Target, a response regulatory domain-containing protein from Pedobacter (the sequence may be one domain of it): MAIGLFLYSFLMERIVIQETDPAVLEVLDISLTEAGFEVHATDHCAPDFLDIIAAKQPHLVVLDFKLSGKEAIEVCNQIKQRFPHLPIIAVSCNYNINQDYERHGFDDYIRKPFDLDLLVKILRKHIPKV
Starting binder, a nanobody of 116 residues: EVQLVESGGGLVQAGGSLGLSCSASGLDLRFQHVGWYRQAPGKQREFVARITTGGITKYADTVKGRFTISRDNAKNTVYLQMNSLKPEDTAVYYCSSGVGAGEVYWGQGTLVTVSS

Backbone model:
């Protein structure tokens, strides 16, 4: 048994990020990688997003919550049905996201524009600790 | 090998209280997110409450303010305290554990019946 490999895999902070704005996605990917996360960045959810999650084994997912959030809400429901213990964080310009995220099954939210230090703090709140 | 065992279910009058336990063997719940789900006859299983490894809790709107999830790592056990029970809380309650997109474990369930 490779105990060292098991502990190493257990300590990695793996995340999947979906963001439709390519400039924002790049900043998130670079900045969170520099903060120590293993990042998989994508600009689309369909059709393979659940397969990506299964393959990457993230500790949490960040979803772009645009406008009314209809697409993000549907994706969140699909993820929770397959992966009931996977935290999902909404990222949004929506003024009302603080009131809406919990009702729609998200575990937390982040408003755009965001402070990178605050972003990291929120994400780490939802990742397993030893 | 891995087992989650729920206990504490039973018959209780509306307005009453009941405490459920989820004990694990073959699995260390310190490193697991743990949730409670319930399934009423003829309905789909629904989320009730969860607690993360870091102690962050979340509740379904239908139980918020009445149910409390907690964790005792020394006993490798997670609890669901259910207060102000209503007939619509009648269901089989399941404990589930996992981390991220990894392996998901389920208990066999415990029946809660709330009579009017």
């Amino acid at each position: 048994m490779a105990i060292g490999l098991f502990l190493y895999s257990f300590l990695m902070e793996r995340i999947v990020i979906q963001e439709t704005d390519p400039a924002v996605l790049e900043v998130l990917d670079i900045s969170l990688t520099e903060a120590g996360f293993e990042v998989h960045a994508t600009d689309h959810c369909a059709p393979d997003f659940l397969d990506i999650i299964a393959a990457k084994q993230p500790h949490l997912v960040v979803l772009d919550f645009k406008l009314s959030g209809k697409e993000a809400i549907e994706v969140c429901n699909q993820i929770k049905q397959r992966f009931p213990h996977l935290p999902i964080i909404a990222v949004s310009c929506n003024y009302n996201i603080n009131q809406d995220y919990e009702r729609h099954g998200f575990d937390d939210y982040i408003r755009k524009p965001f402070d990178l230090d605050l972003l990291v703090k929120i994400l780490r709140k939802h990742i397993p600790k030893v | 090998e891995v087992q989650l065992v729920e206990s504490g279910g039973g018959l209780v009058q509306a307005g009453g209280s009941l405490g459920l336990s989820c004990s694990a063997s073959g699995l260390d719940l310190r490193f697991q997110h743990v949730g409670w789900y319930r399934q009423a006859p003829g309905k789909q299983r629904e989320f009730v409450a969860r607690i993360t490894t870091g102690g962050i809790t979340k509740y379904a709107d239908t139980v918020k303010g009445r149910f409390t999830i907690s964790r005792d790592n020394a006993k490798n056990t997670v609890y669901l305290q259910m207060n102000s029970l209503k007939p619509e809380d009648t269901a089989v309650y399941y404990c589930s554990s996992g981390v991220g997109a990894g392996e998901v474990y389920w208990g066999q369930g415990t029946l809660v019946t709330v009579s009017s």

Both chains are numbered sequentially from their first residue. Every structure and every binding outcome described here is a model's output; none was measured in a laboratory.

The site on the target combines several kinds of surface. Glu102 and Asp107 supply negative charge, and Lys125, His126 and Lys129 lie on another stretch. His85 sits among prolines (Pro84, Pro87), with Pro128 also exposed, and Gln57 and Phe83 line a further patch. In the starting model, the binder's Arg50 forms a salt bridge with the target's Asp107, and its Lys64 does the same with Glu102. The third binding loop (CDR3) brings Ser96 and Ser97 to His85, Val99 to Pro128, Ala101 to Gln57 and Phe83, and Val104 to Pro84. Each variant below is made from the best design so far and compared with it.

Problem: Does Lys58 to His, in the binder's CDR2, sacrifice binding strength?

Solution: No, predicted strength improves, and by a large margin. The old lysine side chain hydrogen-bonds to the backbone of the target's Phe106. The new histidine hydrogen-bonds to Glu102 and to the backbone of Asp107, and also rests against Asp107. Elsewhere in the binder, Tyr59 and Gly100 gain backbone hydrogen bonds, to Glu102 and His85. The likely reason is that a polar, aromatic ring can both bond and pack here. His58 is carried forward.

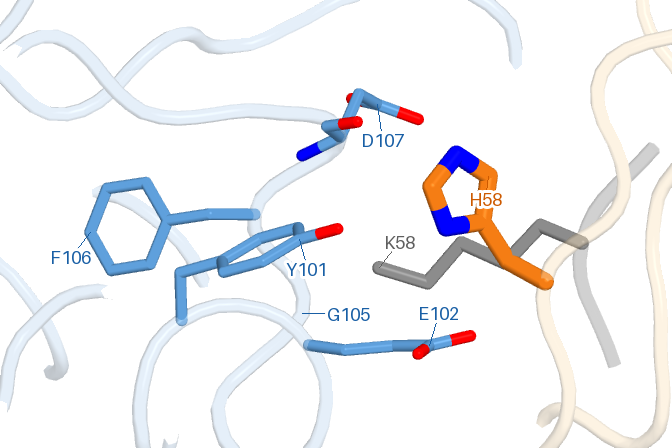
Lys58 to His, with the old side chain in gray, the new one in orange, and the target's Tyr101, Glu102, Gly105, Phe106 and Asp107 in blue. Here and below, any dashes link polar atoms that lie close in one sampled model; only those that persist from model to model count as bonds in the text.

Problem: Could you give me your best estimate of whether Val99 to Gly, in CDR3, strengthens, weakens or preserves binding to the target?

Solution: Weakens it, by this estimate, and severely. Valine lies against the target's Pro128. With glycine, the model finds no placement of the binder it can trust, so there are no new contacts to compare. Glycine has no side chain to cover the proline, which probably matters. Val99 stays.

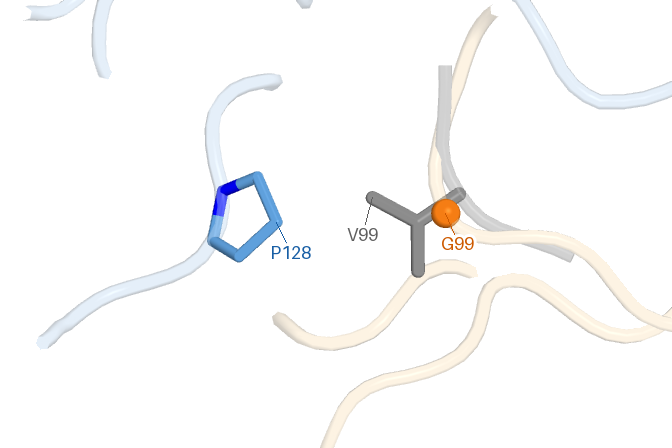
Val99 to Gly, shown beside the target's Pro128.

Problem: Does Phe31 to Arg, in CDR1, strengthen or weaken the complex with the target?

Solution: It does neither, according to the prediction. Phenylalanine packs against Val130, at the end of the target chain; arginine only grazes Val130 and Lys129. Arginine and Lys129 are both positively charged, so no attraction would be expected between them. The best design so far keeps Phe31.

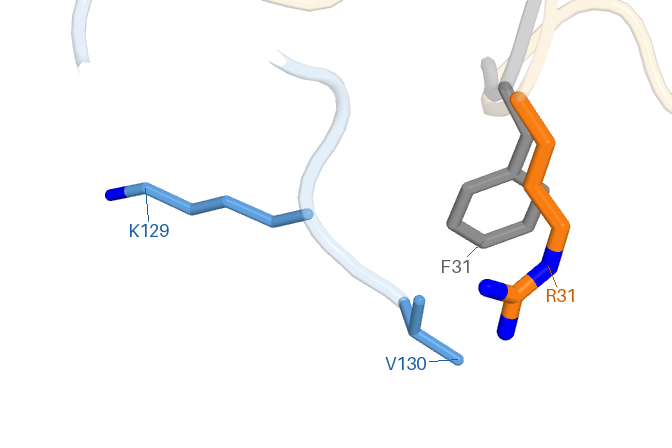
Phe31 to Arg, with the target's Lys129 and Val130.

Problem: Does Gly102 to Val, in CDR3, confer improved recognition of the target?

Solution: No, predicted recognition worsens dramatically. The glycine makes only slight contact with the target's Gln57, yet with valine the modelled complex no longer settles into a dependable arrangement. Added bulk at a tight spot is a plausible cause, though without a reliable model the contacts cannot confirm it. Gly102 remains.

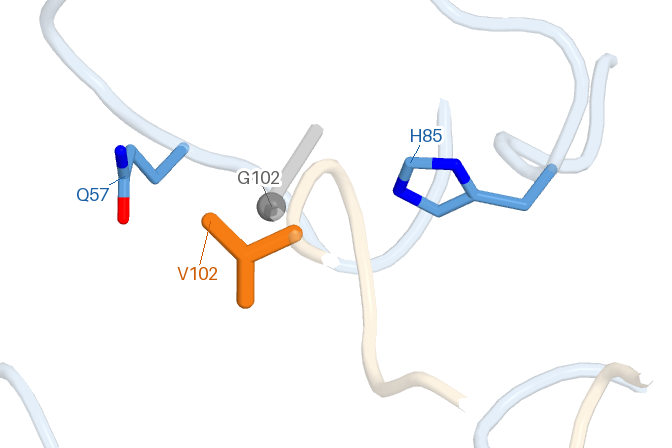
Gly102 to Val, with the target's Gln57 and His85.

Problem: Is binding to the target diminished in the Phe31 to Met variant?

Solution: No, it is undiminished in the prediction, and essentially unchanged. The packing of phenylalanine on Val130 gives way to light contact between methionine and the target's Pro128 and Lys129. Ala101, in CDR3, gains a backbone-to-backbone hydrogen bond with Pro58, with no visible benefit overall. As with arginine, losing the Val130 contact appears to cost little. Phe31 is kept.

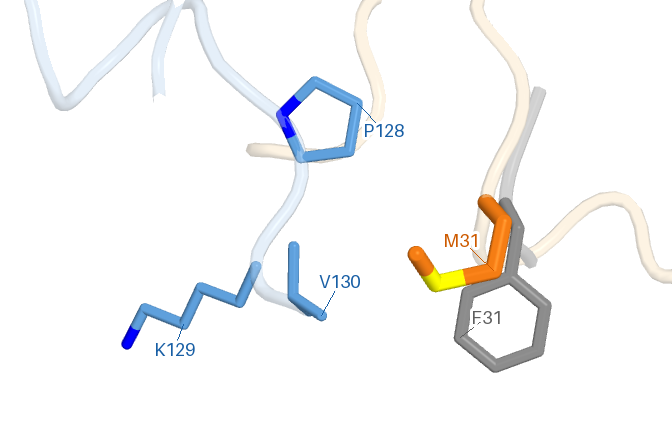
Phe31 to Met, with the target's Pro128, Lys129 and Val130.

Problem: What happens to binding if we go with Ser96 to Phe, at the start of CDR3?

Solution: Binding gets much weaker, the model predicts. Serine hydrogen-bonds to the target's His85. Once phenylalanine replaces it, the computed position of the binder becomes unreliable. Phenylalanine is far larger and cannot hydrogen-bond through its side chain, so it probably suits this spot poorly. Ser96 stays.

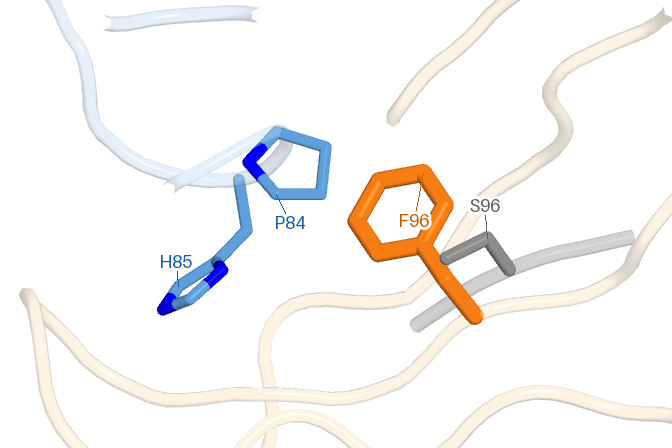
Ser96 to Phe, with the target's Pro84 and His85.

Problem: Does Ile56 to Leu, in CDR2, sacrifice binding strength?

Solution: Yes, some predicted strength is sacrificed: the variant is plainly worse, though not drastically so. Isoleucine packs against the target's Lys125 and His126, while leucine merely skims them. Two other binder contacts also vanish: His33 against Pro87, and the hydrogen bond from His58 to Glu102. The two side chains are equal in size and similarly greasy, so the contacts show what loosens but not why. Ile56 is retained.

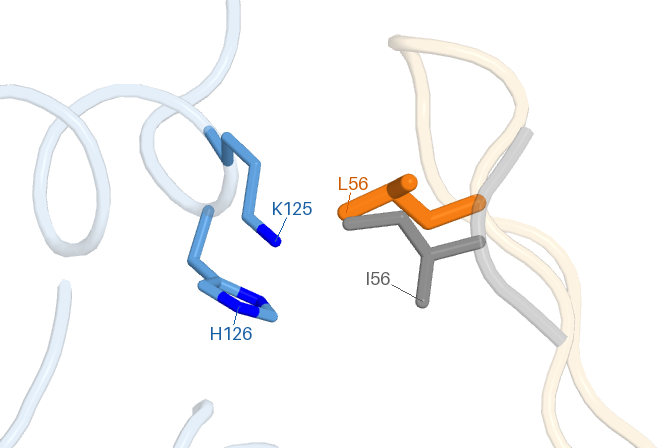
Ile56 to Leu, with the target's Lys125 and His126.

Problem: Could you give me your best estimate of whether Ser97 to Arg, in CDR3, strengthens, weakens or preserves binding to the target?

Solution: Weakens it, by this estimate, and by a great deal. Serine's backbone hydrogen-bonds to the target's His85. The arginine variant yields no binding arrangement that the model holds with confidence. Any residue has a backbone, so the trouble more likely comes from arginine's size or charge. The best design so far keeps Ser97.

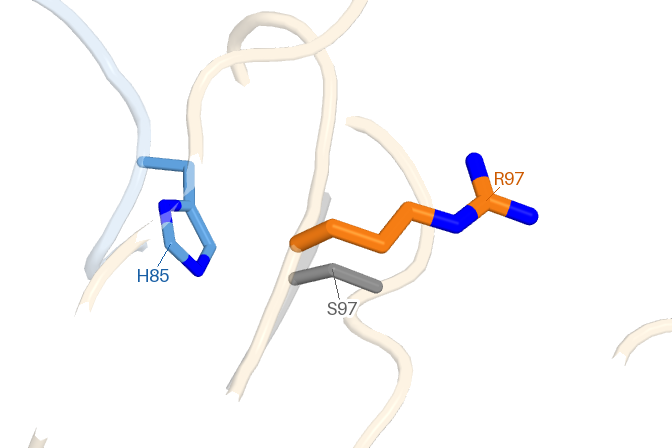
Ser97 to Arg, with the target's His85.

Problem: Does Thr52 to Ser, in CDR2, strengthen or weaken the complex with the target?

Solution: It strengthens it, in the model's view, by a clear but not huge step. Neither threonine nor serine holds a steady contact with the target. Elsewhere in the binder, His58 now also packs on Glu102, while Phe31 loses its packing on Val130. The smaller side chain may let the loop shift a little, but the contacts don't settle the matter. Ser52 is carried forward.

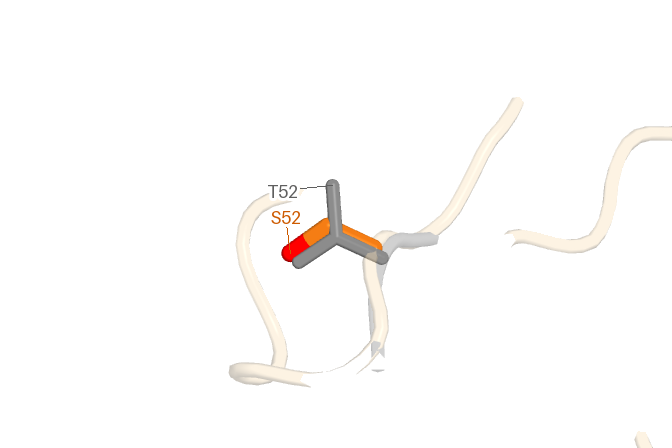
Thr52 to Ser, a position with no target residue close enough to be drawn.

Problem: Does Gly54 to Asn, in CDR2, confer improved recognition of the target?

Solution: Yes, predicted recognition improves clearly. Glycine has no steady contact with the target. The new asparagine side chain hydrogen-bonds to the backbone of the target's Lys125 and Ile127. The gain probably comes from placing a small polar side chain where there was none. Asn54 joins His58 and Ser52 in the best design so far.

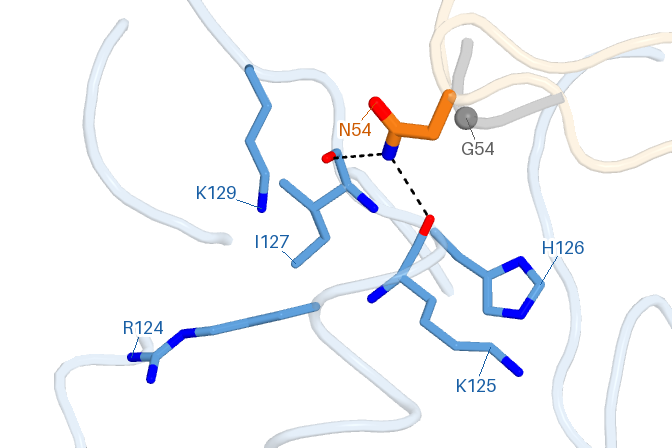
Gly54 to Asn, with the target's Arg124, Lys125, His126, Ile127 and Lys129.

Problem: Is binding to the target diminished in the Gly102 to Gln variant?

Solution: Yes, it is strongly diminished in the prediction. Glycine just meets the target's Gln57; glutamine reaches Arg14, Gln57 and His59, but only loosely. Ala101 gains a backbone-to-backbone hydrogen bond with Pro58. Against that, Arg50 loses its hydrogen bond to the backbone of Gly105, and the backbone of Tyr59 loses its bond to Glu102. Like valine before it, glutamine is probably too large here. Gly102 stays.

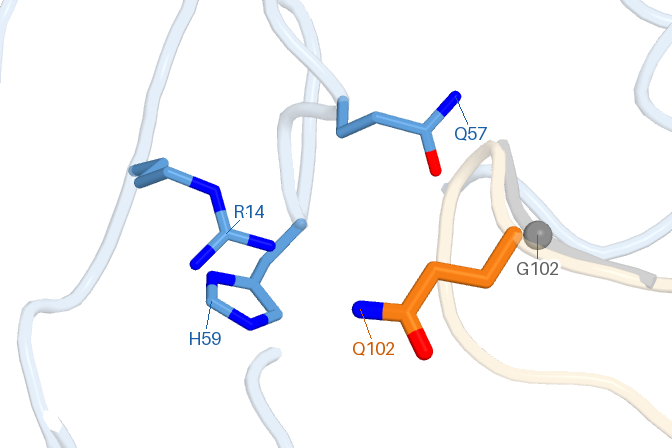
Gly102 to Gln, with the target's Arg14, Gln57 and His59.

Problem: What happens to binding if we go with Phe31 to His?

Solution: Nothing much, by the model's reckoning; it is roughly unchanged. In the best design so far, phenylalanine already makes only passing contact with the target's Lys129, and histidine does the same. With so little contact to lose, a neutral result is unsurprising. Phe31 is kept.

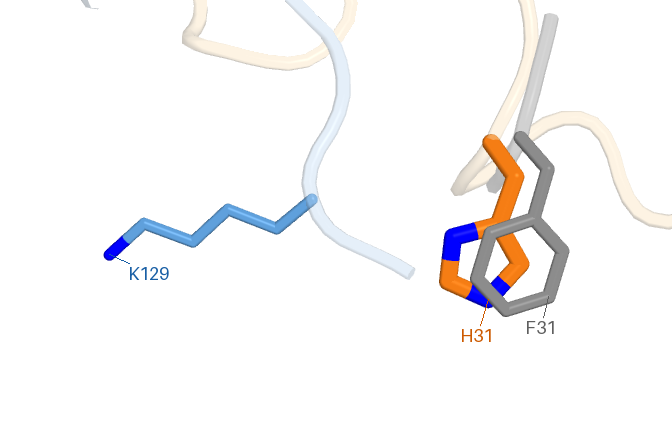
Phe31 to His, with the target's Lys129.

Problem: Does Val34 to Ser, in CDR1, sacrifice binding strength?

Solution: No, predicted strength is preserved. Both valine and serine have only a marginal touch on the target's His85. Swapping a greasy side chain for a polar one seems to matter little where contact is this thin. Val34 remains in place.

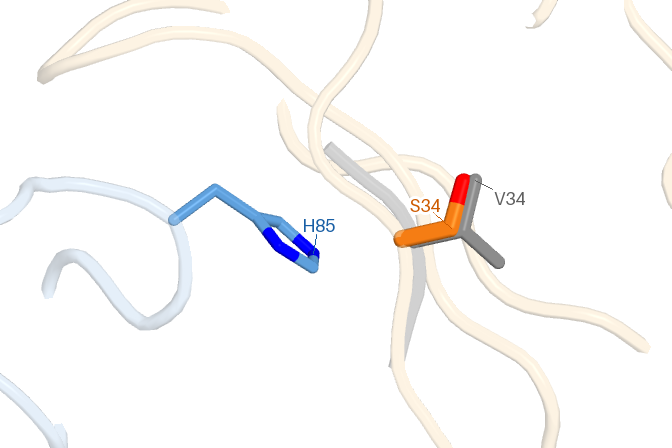
Val34 to Ser, with the target's His85.

Problem: Could you give me your best estimate of whether Asp28 to Leu, in CDR1, strengthens, weakens or preserves binding to the target?

Solution: Preserves it, by this estimate. Neither side chain has a lasting contact with the target, so even exchanging a negative charge for a greasy group probably leaves the interface alone. Asp28 stays.

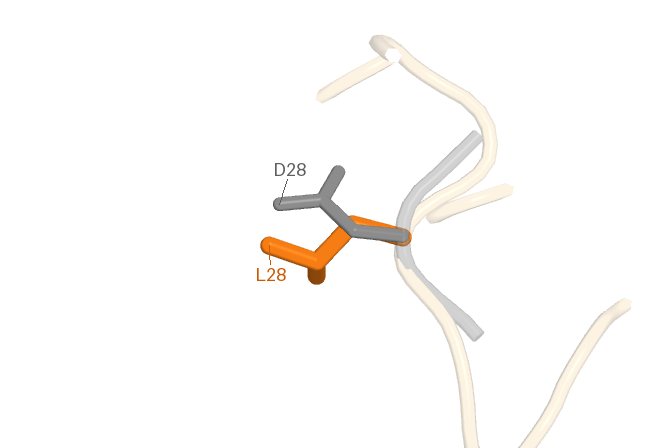
Asp28 to Leu, a position with no target residue close enough to be drawn.

Problem: Does Ser96 to Gly strengthen or weaken the complex with the target?

Solution: It weakens it, and the predicted loss is large. Serine's hydrogen bond to the target's His85 needs a side chain that glycine lacks, and the model can no longer place the binder with any certainty. Phenylalanine also failed here in the predictions, so the position likely needs a side chain that is both small and polar. Ser96 is kept.

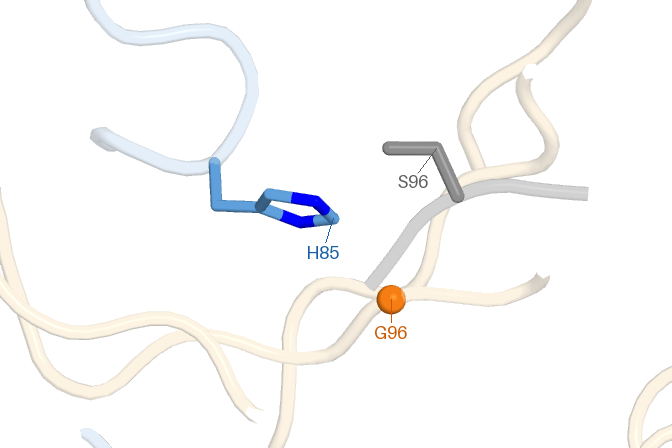
Ser96 to Gly, with the target's His85.

Problem: Does His58 to Lys, which restores the starting residue, confer improved recognition of the target?

Solution: No, predicted recognition worsens greatly. Histidine bonds to Glu102 and the backbone of Asp107 and packs on both residues. Lysine bonds instead to the backbone of Gly105 and Phe106. Arg50 also loses its bond to the backbone of Gly105, and Tyr59 its backbone bond to Glu102. Positive charge near two acids is apparently not enough by itself. His58 stays.

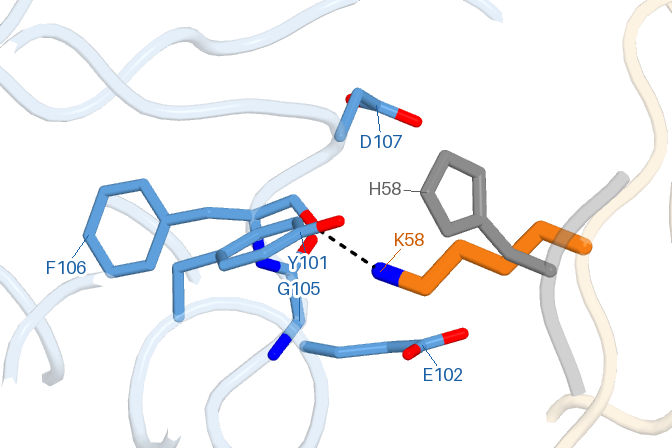
His58 to Lys, with the target's Tyr101, Glu102, Gly105, Phe106 and Asp107.

Problem: Is binding to the target diminished in the His58 to Tyr variant?

Solution: Yes, heavily diminished, the model predicts. Tyrosine still packs on the target's Glu102 and Asp107, but both of histidine's hydrogen bonds disappear, as does the backbone bond from Tyr59 to Glu102. An aromatic ring alone, then, seems insufficient; the hydrogen bonds probably matter too. His58 is retained.

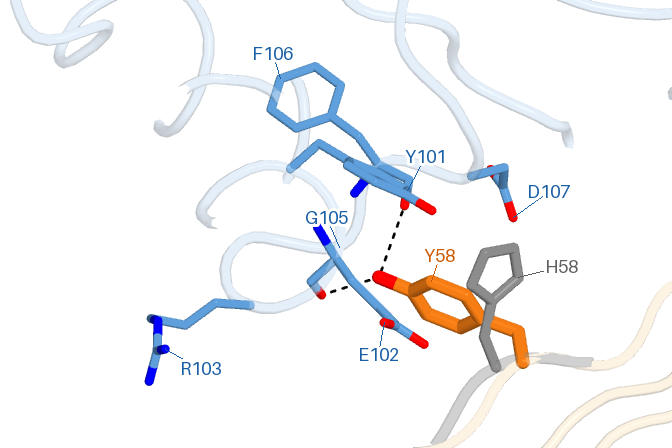
His58 to Tyr, with the target's Tyr101, Glu102, Arg103, Gly105, Phe106 and Asp107.

Problem: What happens to binding if we go with Tyr59 to His, in CDR2?

Solution: Nothing really; predicted binding is about the same. Tyrosine's backbone hydrogen-bonds to the target's Glu102, whereas histidine only brushes against that residue. This bond is probably a minor contributor, since losing it here carries no visible cost. Tyr59 stays.

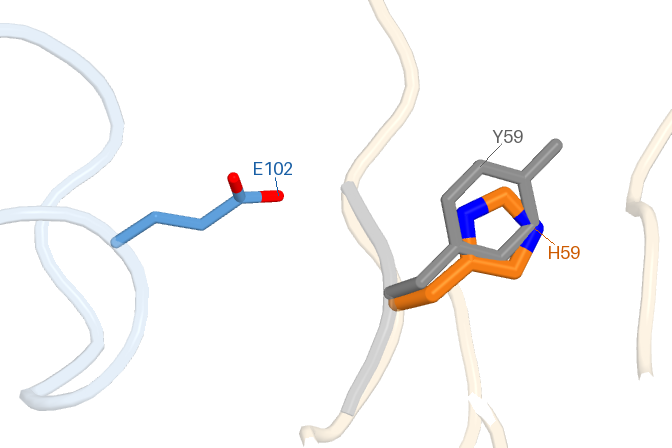
Tyr59 to His, with the target's Glu102.

The best design overall carries three edits to the start: Lys58 to His, Thr52 to Ser and Gly54 to Asn. It is predicted to bind far better than the starting design, and its modelled interface is confident.

Final binder: EVQLVESGGGLVQAGGSLGLSCSASGLDLRFQHVGWYRQAPGKQREFVARISTNGITHYADTVKGRFTISRDNAKNTVYLQMNSLKPEDTAVYYCSSGVGAGEVYWGQGTLVTVSS

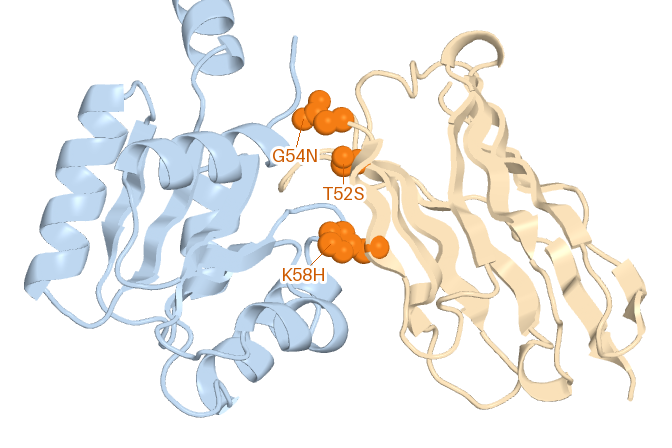
The whole final complex, with the target in pale blue, the binder in pale orange, and the side chains that differ from the start as orange spheres.

What does this target want from a binder? The predictions favor a CDR2 that meets the acidic residues with hydrogen bonds as well as charge. At position 58, histidine does better than lysine or tyrosine, apparently because it bonds to Glu102 and the backbone of Asp107 while packing on both. Arg50 and Lys64 add salt bridges to Asp107 and Glu102, though neither was varied, so their worth is untested. At 54, a small polar side chain such as asparagine can reach the backbone of Lys125 and Ile127. At 56, isoleucine is preferred to leucine against Lys125 and His126. Serine at 52 helps for reasons the contacts leave open.

In CDR3, the predictions favor a close, compact fit. Position 96 wants serine, small and polar, facing His85; position 97 does not accept arginine; position 99 needs more than glycine against Pro128, and valine serves. Position 102 should stay glycine, since both larger residues tried there are predicted to do great harm.

Positions 28, 31, 34 and 59 tolerate the changes tried, so they offer room for adjustment but little sign of added strength. Above all, avoid bulk in the tight parts of CDR3, and avoid giving up the hydrogen bonds of His58 for charge or packing alone.